# Substitutions in a minibinder against a putative pre-16S rRNA nuclease

The target was a putative pre-16S rRNA nuclease from the Bacteroidota/Chlorobiota group.

Target sequence: MSEPLSRAMGIDYGAVRVGVSLSDPLRIIAQGLTTLPNDGRLLDELVRLIGEHGVGTVVIGNPLHLSGRESESSVAAVRFADALRARTQAECVLVDERFTSVIAHQTLRTMGTTRKQRRDKGRVDEMASAILLQGYLDRSSRHG

Starting binder: MSEITLEVLRQILNRIKMALEFVEYFLDDDDDDDGGEEDEEEVAEFLRIEIYYLRRSLRKFRRYLRRQAAQ

Predicted complex (target, then binder):
């Protein structure tokens, strides 16, 4: 009997929007799933998506300063993770964004904010969450 | 083809499409008010990293396929 499969979900937590990504059941690759507004319905929607997709691990970016000190965004991300943990059986993991590719992540965020005629800010958020999740999947598979 | 195998293939395709969309976004903006060499280097570095992860994901997928064939 093989161990049950479960997907991993990536969350790029932002003050206005949250980028969501999802892995396959074998946790080989991540892709963007959706972007959600960061409002009073966020947790309900995430709990629904976690159940719908059979998610066993939720990976949440922790946007620390490069020095390792907390930022206001980092405090908000930690509070969000605690609130989500209270509402799901999935393991919620905060990952230090300094361990992802800083250049690739920053390039996406810069491009998403510098073009005044932005059409797909949600798409950029989804891509950022997929980069975060892929880094986690790559590190986790070293034991498998 | 199993449902899991088909899904992994679709996610690989979607990841490639996402990288292409990023490049097309860069190419489609042909205003010249942005002359920084750093932007081009950053895009190239983004692609290098995406290719790195894609190759590793492909290796894991091929390993899975070989295990399935060996049953």

All structures and binding effects here are computed estimates that only experiments could confirm.

## Variant 1: F46G

F46, in the binder's second helix, lightly touched target A104, M127 and I131. Replacing it with glycine was predicted to diminish binding, so the starting design remained the running best. G46 only grazed target I103, and binder F22 lost its packing against target M127. The ring may have supported this hydrophobic patch, and glycine also tends to destabilize helices.

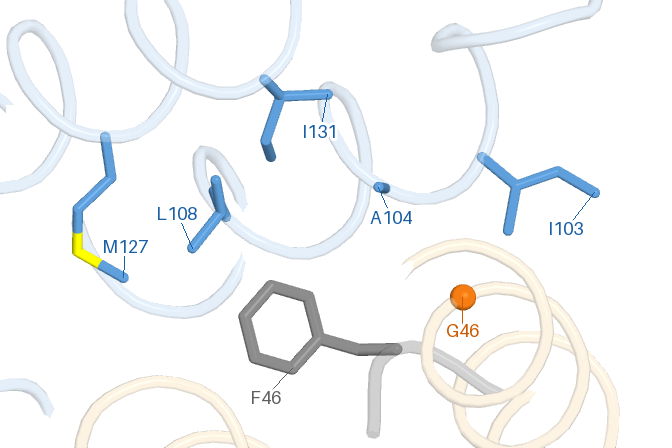
F46G near target A104, M127 and I131, with the old side chain in gray, the new one in orange and target residues in blue. These views use one predicted model apiece and draw its polar contacts as dashes; the text follows the consensus of the predictions, so the two can differ.

## Variant 2: E21R and E45D

Binder E21, in the first helix, formed a salt bridge with target R123, while E45, in the second, packed against target I103. The variant ranked about level with the running best and was not kept. D45 retained the packing, but R21 brought a positive charge close to R123. The salt bridge appeared dispensable, although new packing by binder M18 and F26 may have compensated.

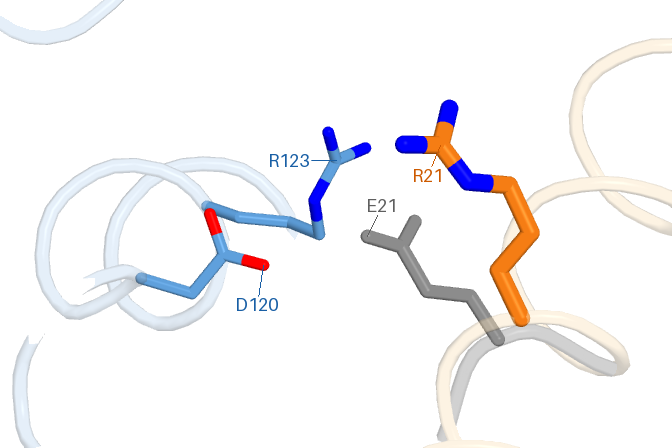
E21R with target D120 and R123.

## Variant 3: D33E

D33, in the loop between the binder's helices, had no steady target contact. Lengthening it to glutamate was expected neither to help nor to hurt, and the running best stood. E33 barely reached target R115, probably too loosely to matter.

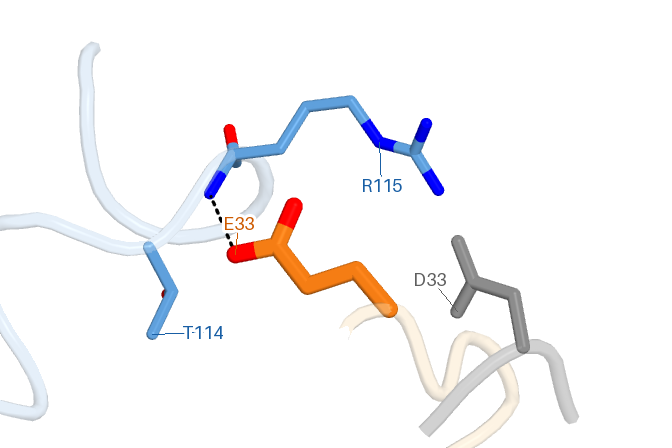
D33E near target T114 and R115, with the old binder overlaid on the new pose.

## Variant 4: R15F

R15, in the binder's first helix, packed against target I29 and hydrogen-bonded to the backbone of A30 and A130. With phenylalanine there, the design ranked worse and was set aside. F15 still met I29, but its ring could not make those hydrogen bonds, and binder Q11 lost its own contact with I29. In this background, the ring apparently did not repay those losses.

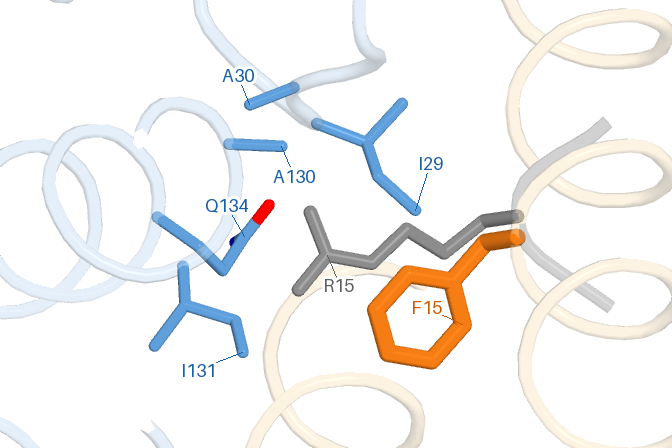
R15F with target I29, A30 and A130.

## Variant 5: F22L

Binder F22, in the first helix, lay against target L108, M111 and M127. Leucine left predicted binding essentially unchanged and was not adopted. L22 kept the M127 contact and otherwise shifted to target R123 and V124, suggesting that this surface could accommodate different hydrophobic shapes.

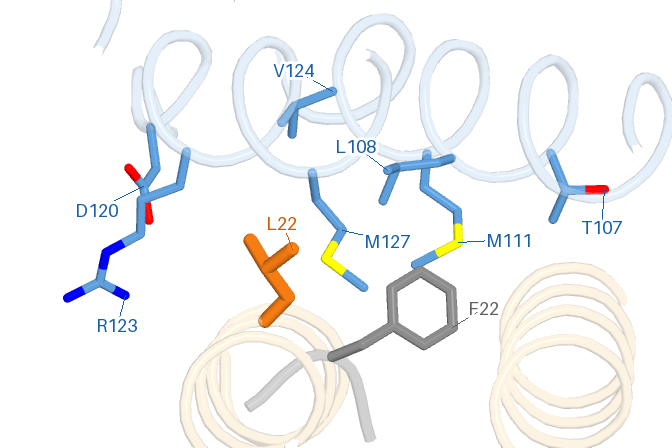
F22L among target L108, M111, R123, V124 and M127.

## Variant 6: E7V

Early in the first helix, binder E7 formed a salt bridge with target R7 and rested against D24 and P25. The valine variant ranked much like the running best, which stayed in place. V7 only brushed those residues, but binder Q11 gained hydrogen bonds to target R7 and the backbone of target L22, perhaps offsetting the lost charge pair.

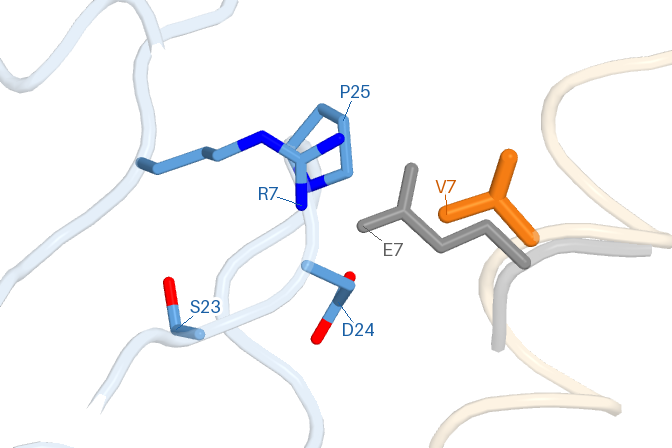
E7V beside target R7, D24 and P25.

## Variant 7: E21Q and S57L

Binder E21 paired with target R123. S57, in the second helix, nestled against target I28 and I29, hydrogen-bonding to the I28 backbone and to Q134. Together, the substitutions were predicted to diminish binding sharply and were discarded. The binder could not be placed with confidence. Since arginine had been tolerated at position 21, suspicion fell on putting a bulky, nonpolar leucine into the snug serine site, but neither substitution was tested alone.

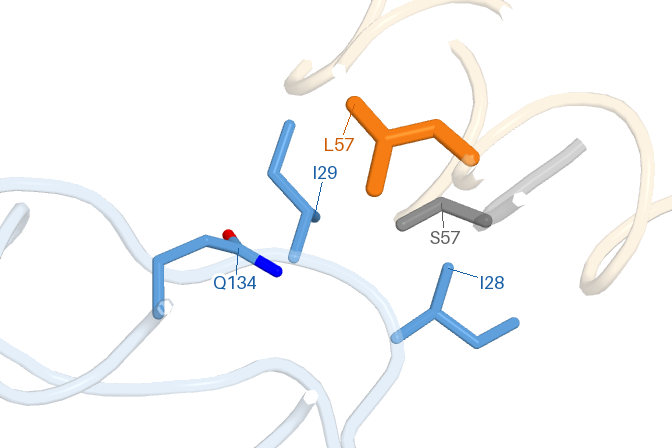
S57L with target I28, I29 and Q134.

## Variant 8: Q11N and E45W

Binder Q11, in the first helix, contacted target D24, I29 and Q31, and binder E45 contacted target I103. The pair made little difference to the ranking and was not retained. The shorter N11 kept I29 and Q31 but lost D24, while W45 found no steady partner. Its extra hydrophobic surface apparently went unused.

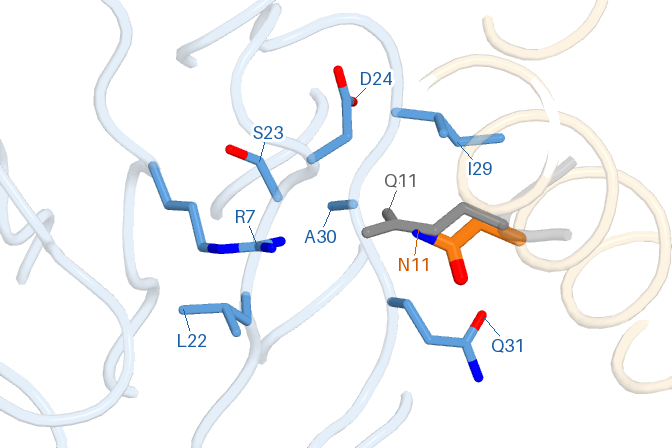
Q11N near target D24, I29 and Q31.

## Variant 9: F26G and R56K

F26, in the binder's first helix, grazed target M111, and R56, in the second, formed a salt bridge with target D138. Predicted binding stayed about the same, as did the running best. G26 made no lasting contact, whereas K56 preserved the bridge, though close to the like-charged target R142. Either basic side chain seemed able to serve D138.

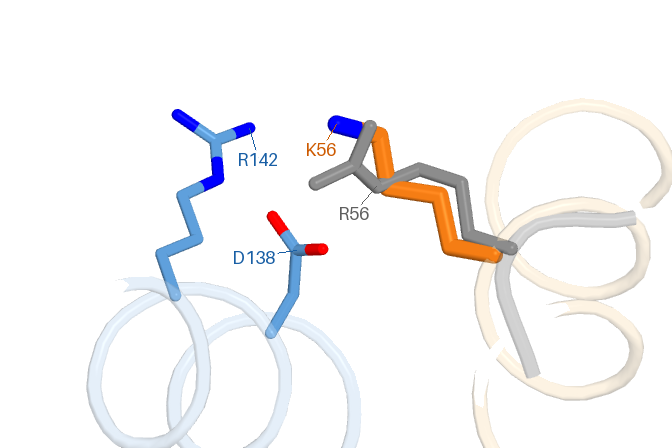
R56K with target D138 and R142.

## Variant 10: E7W and K60Y

Binder E7 paired with target R7, and K60, in the second helix, lay against target I28. Introducing both aromatic residues was expected to hurt greatly, and the variant was dropped. No reliable pose emerged. Valine had been tolerated at position 7, so added bulk was a likelier cause than the lost salt bridge, but the responsible position remained unknown.

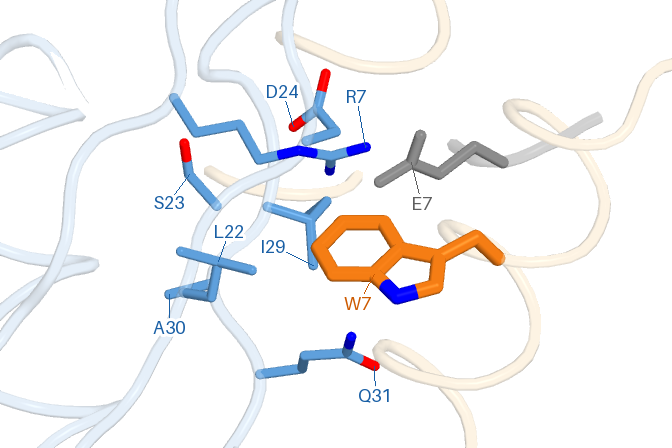
E7W near target R7, D24 and I29.

## Variant 11: F61H

F61, late in the binder's second helix, packed against target I28. With histidine, the design ranked far worse and was not kept. H61 barely touched I28. A smaller, more polar ring probably covered this hydrophobic side chain poorly.

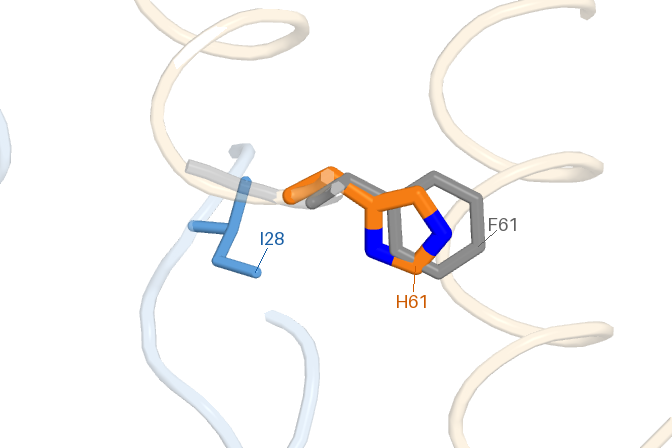
F61H beside target I28.

## Variant 12: M18Q

M18, midway along the binder's first helix, packed against target M127. Glutamine was predicted to boost binding, and this variant became the running best. Q18 lay against target G32 and hydrogen-bonded to its backbone. An amide can satisfy an exposed backbone group on a strand in a way methionine cannot, which plausibly explained the gain. Binder V8 also gained packing against target L26.

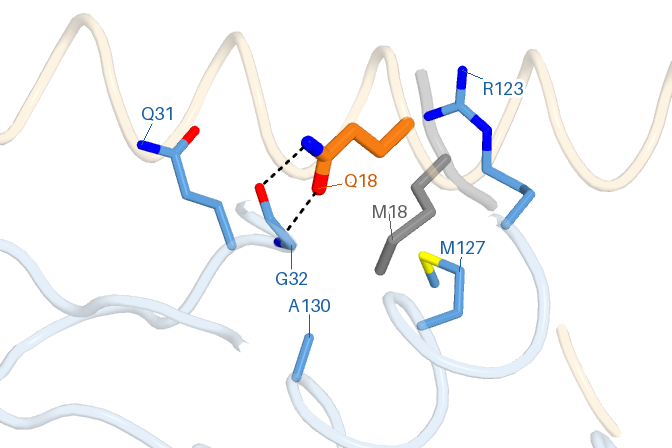
M18Q with target Q31, G32 and M127.

## Variant 13: E21R and E42N

In the new running best, binder E21 still paired with target R123, and E42, in the second helix, touched target M111. The variant ranked about the same and was not carried forward. R21 again approached the like-charged R123, while N42 kept the M111 contact. Neither negative charge appeared essential here.

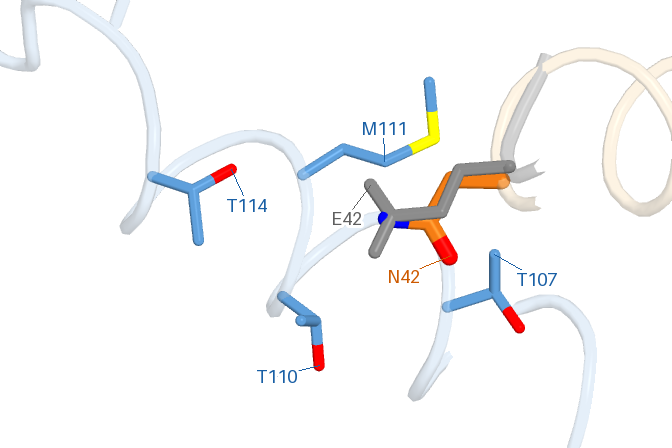
E42N near target T107, M111 and T114.

## Variant 14: D33E

The binder's loop residue D33 still lacked a steady partner. Glutamate had no clear effect on predicted binding, leaving the M18Q design ahead. As before, E33 merely skimmed target R115.

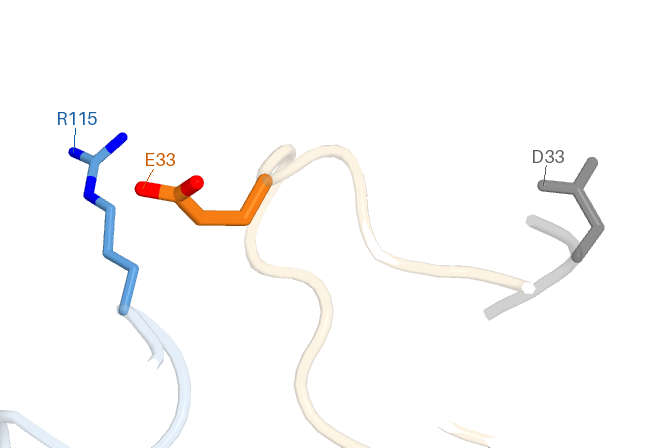
D33E near target R115, with the old binder superimposed on the new pose.

## Variant 15: Y25S

Y25, toward the end of the binder's first helix, hydrogen-bonded to target D120. Serine was expected to make little difference and was not adopted. S25 had no consistent target contact, suggesting that the tyrosine's hydrogen bond, probably exposed to water, had contributed little.

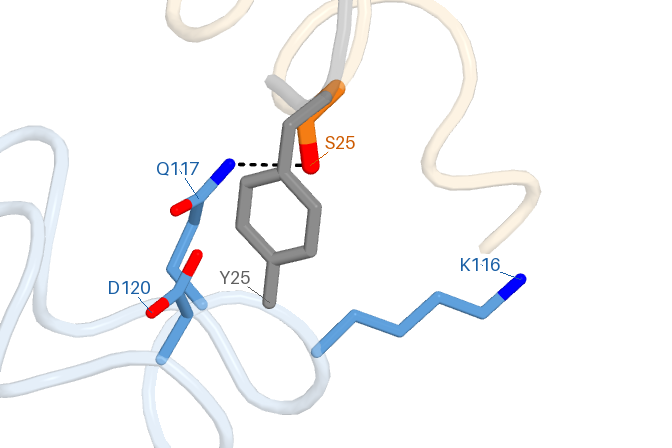
Y25S near target K116, Q117 and D120.

## Variant 16: Q18L and K60Q

Binder Q18 hydrogen-bonded to the backbone of target G32, and binder K60 packed against target I28 and S141. This combination ranked worse, so the running best stood. Q60 kept both contacts, whereas L18 turned to target M127, as methionine had. Losing the backbone bond was a plausible cause, consistent with variant 12, although an effect of K60Q could not be excluded.

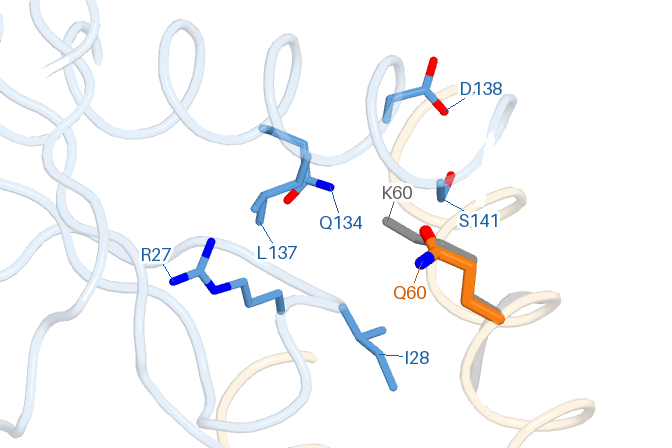
K60Q with target I28 and S141.

## Variant 17: R15F and F26I

Binder R15 packed against target I29 and hydrogen-bonded to Q134 and the A30 backbone, while binder F26 rested on target M111. The substitutions together were expected to help, and both joined M18Q in the running best. F15 kept the I29 contact without the hydrogen bonds, and I26 stayed on M111. Binder F22 regained target M127, binder Y25 packed against target V124, and binder E42 formed a salt bridge with target R115.

This wider repacking may have outweighed the lost bonds. R15F alone had ranked worse in the starting design, so its effect might depend on Q18 or I26, or F26I might have supplied the gain. The variants did not distinguish these possibilities.

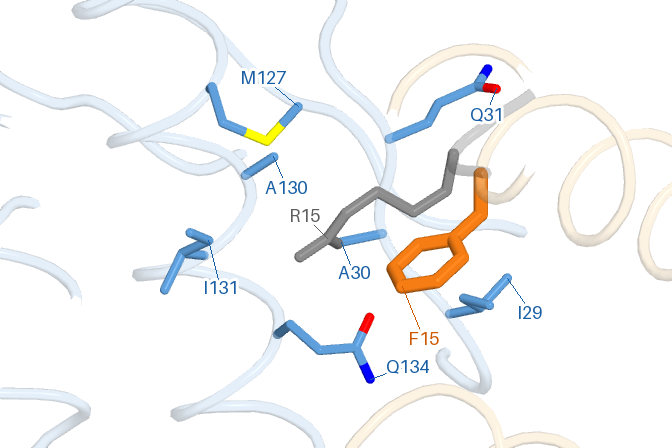
R15F with target I29, A30 and Q134.

## Variant 18: Y25S

Binder Y25 now packed against target D120, R123 and V124. Serine was predicted to diminish binding and was not kept. S25 only grazed D120 and R123 and no longer reached V124. The same substitution had been neutral in variant 15, probably because the ring then had no such packing to lose.

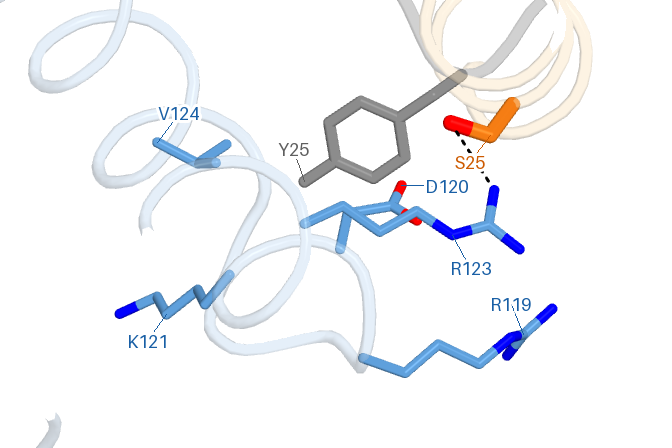
Y25S beside target D120, R123 and V124.

## Variant 19: D33E

Binder D33 lightly touched target R115 and K116 from the loop. The glutamate variant ranked on a par with the running best and did not replace it. E33 had no steady contact, again suggesting that this position lay outside the working interface.

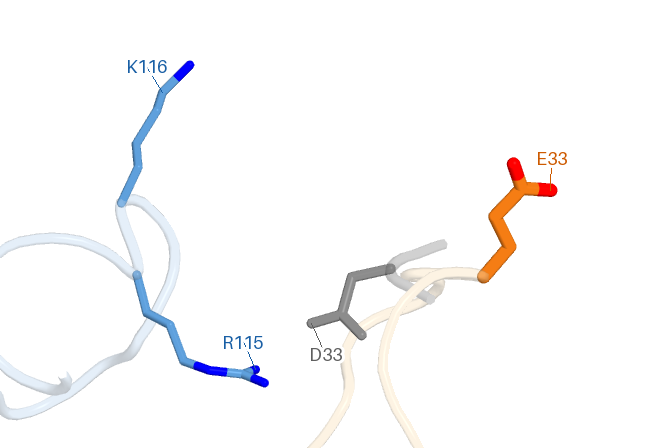
D33E near target R115 and K116, with the old binder laid over the new pose.

## The final design

The best design overall was variant 17, carrying R15F, M18Q and F26I. It ranked better than the starting binder, and its interface was predicted with confidence.

Final binder: MSEITLEVLRQILNFIKQALEFVEYILDDDDDDDGGEEDEEEVAEFLRIEIYYLRRSLRKFRRYLRRQAAQ

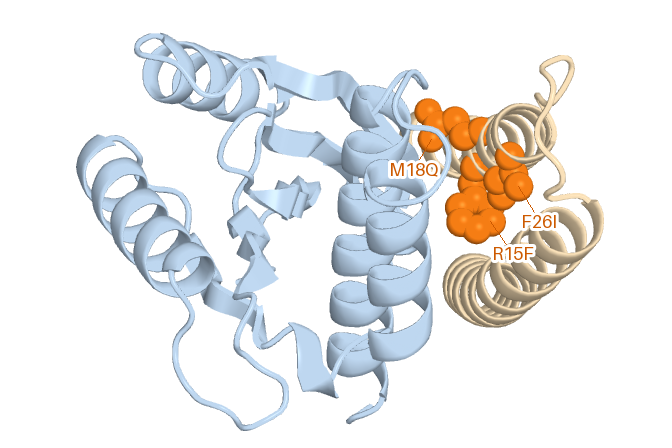
The final complex, with the target in pale blue, the binder in pale orange and the substituted side chains as orange spheres.

## What the target wants from a binder

The predictions favored hydrophobic cover for the target loop containing L26, I28 and I29. Binder F61 was the clearest case, accompanied by the untested I4, V8, I12 and Y64. Beside this loop, they favored hydrogen-bonding groups: glutamine at binder position 18 for the target G32 backbone and, less certainly, a small serine at 57 for the I28 backbone and Q134.

Against the target helices bearing M111, V124, M127 and I131, the predictions favored phenylalanine at binder position 46, phenylalanine or leucine at 22, and tyrosine at 25 once its ring could pack. Binder F15 and I26 were supported only as a pair alongside Q18. Either arginine or lysine at 56 paired with target D138, while changes at 21, 33, 42 and 45 offered no predicted gain.

The changes to avoid, by these predictions, were glycine at binder position 46, histidine at 61, serine in place of a well-packed Y25, and R15F alone in the starting design. The pairs E21Q with S57L, E7W with K60Y, and Q18L with K60Q were also disfavored, the first two suggesting little room for added bulk around the target loop.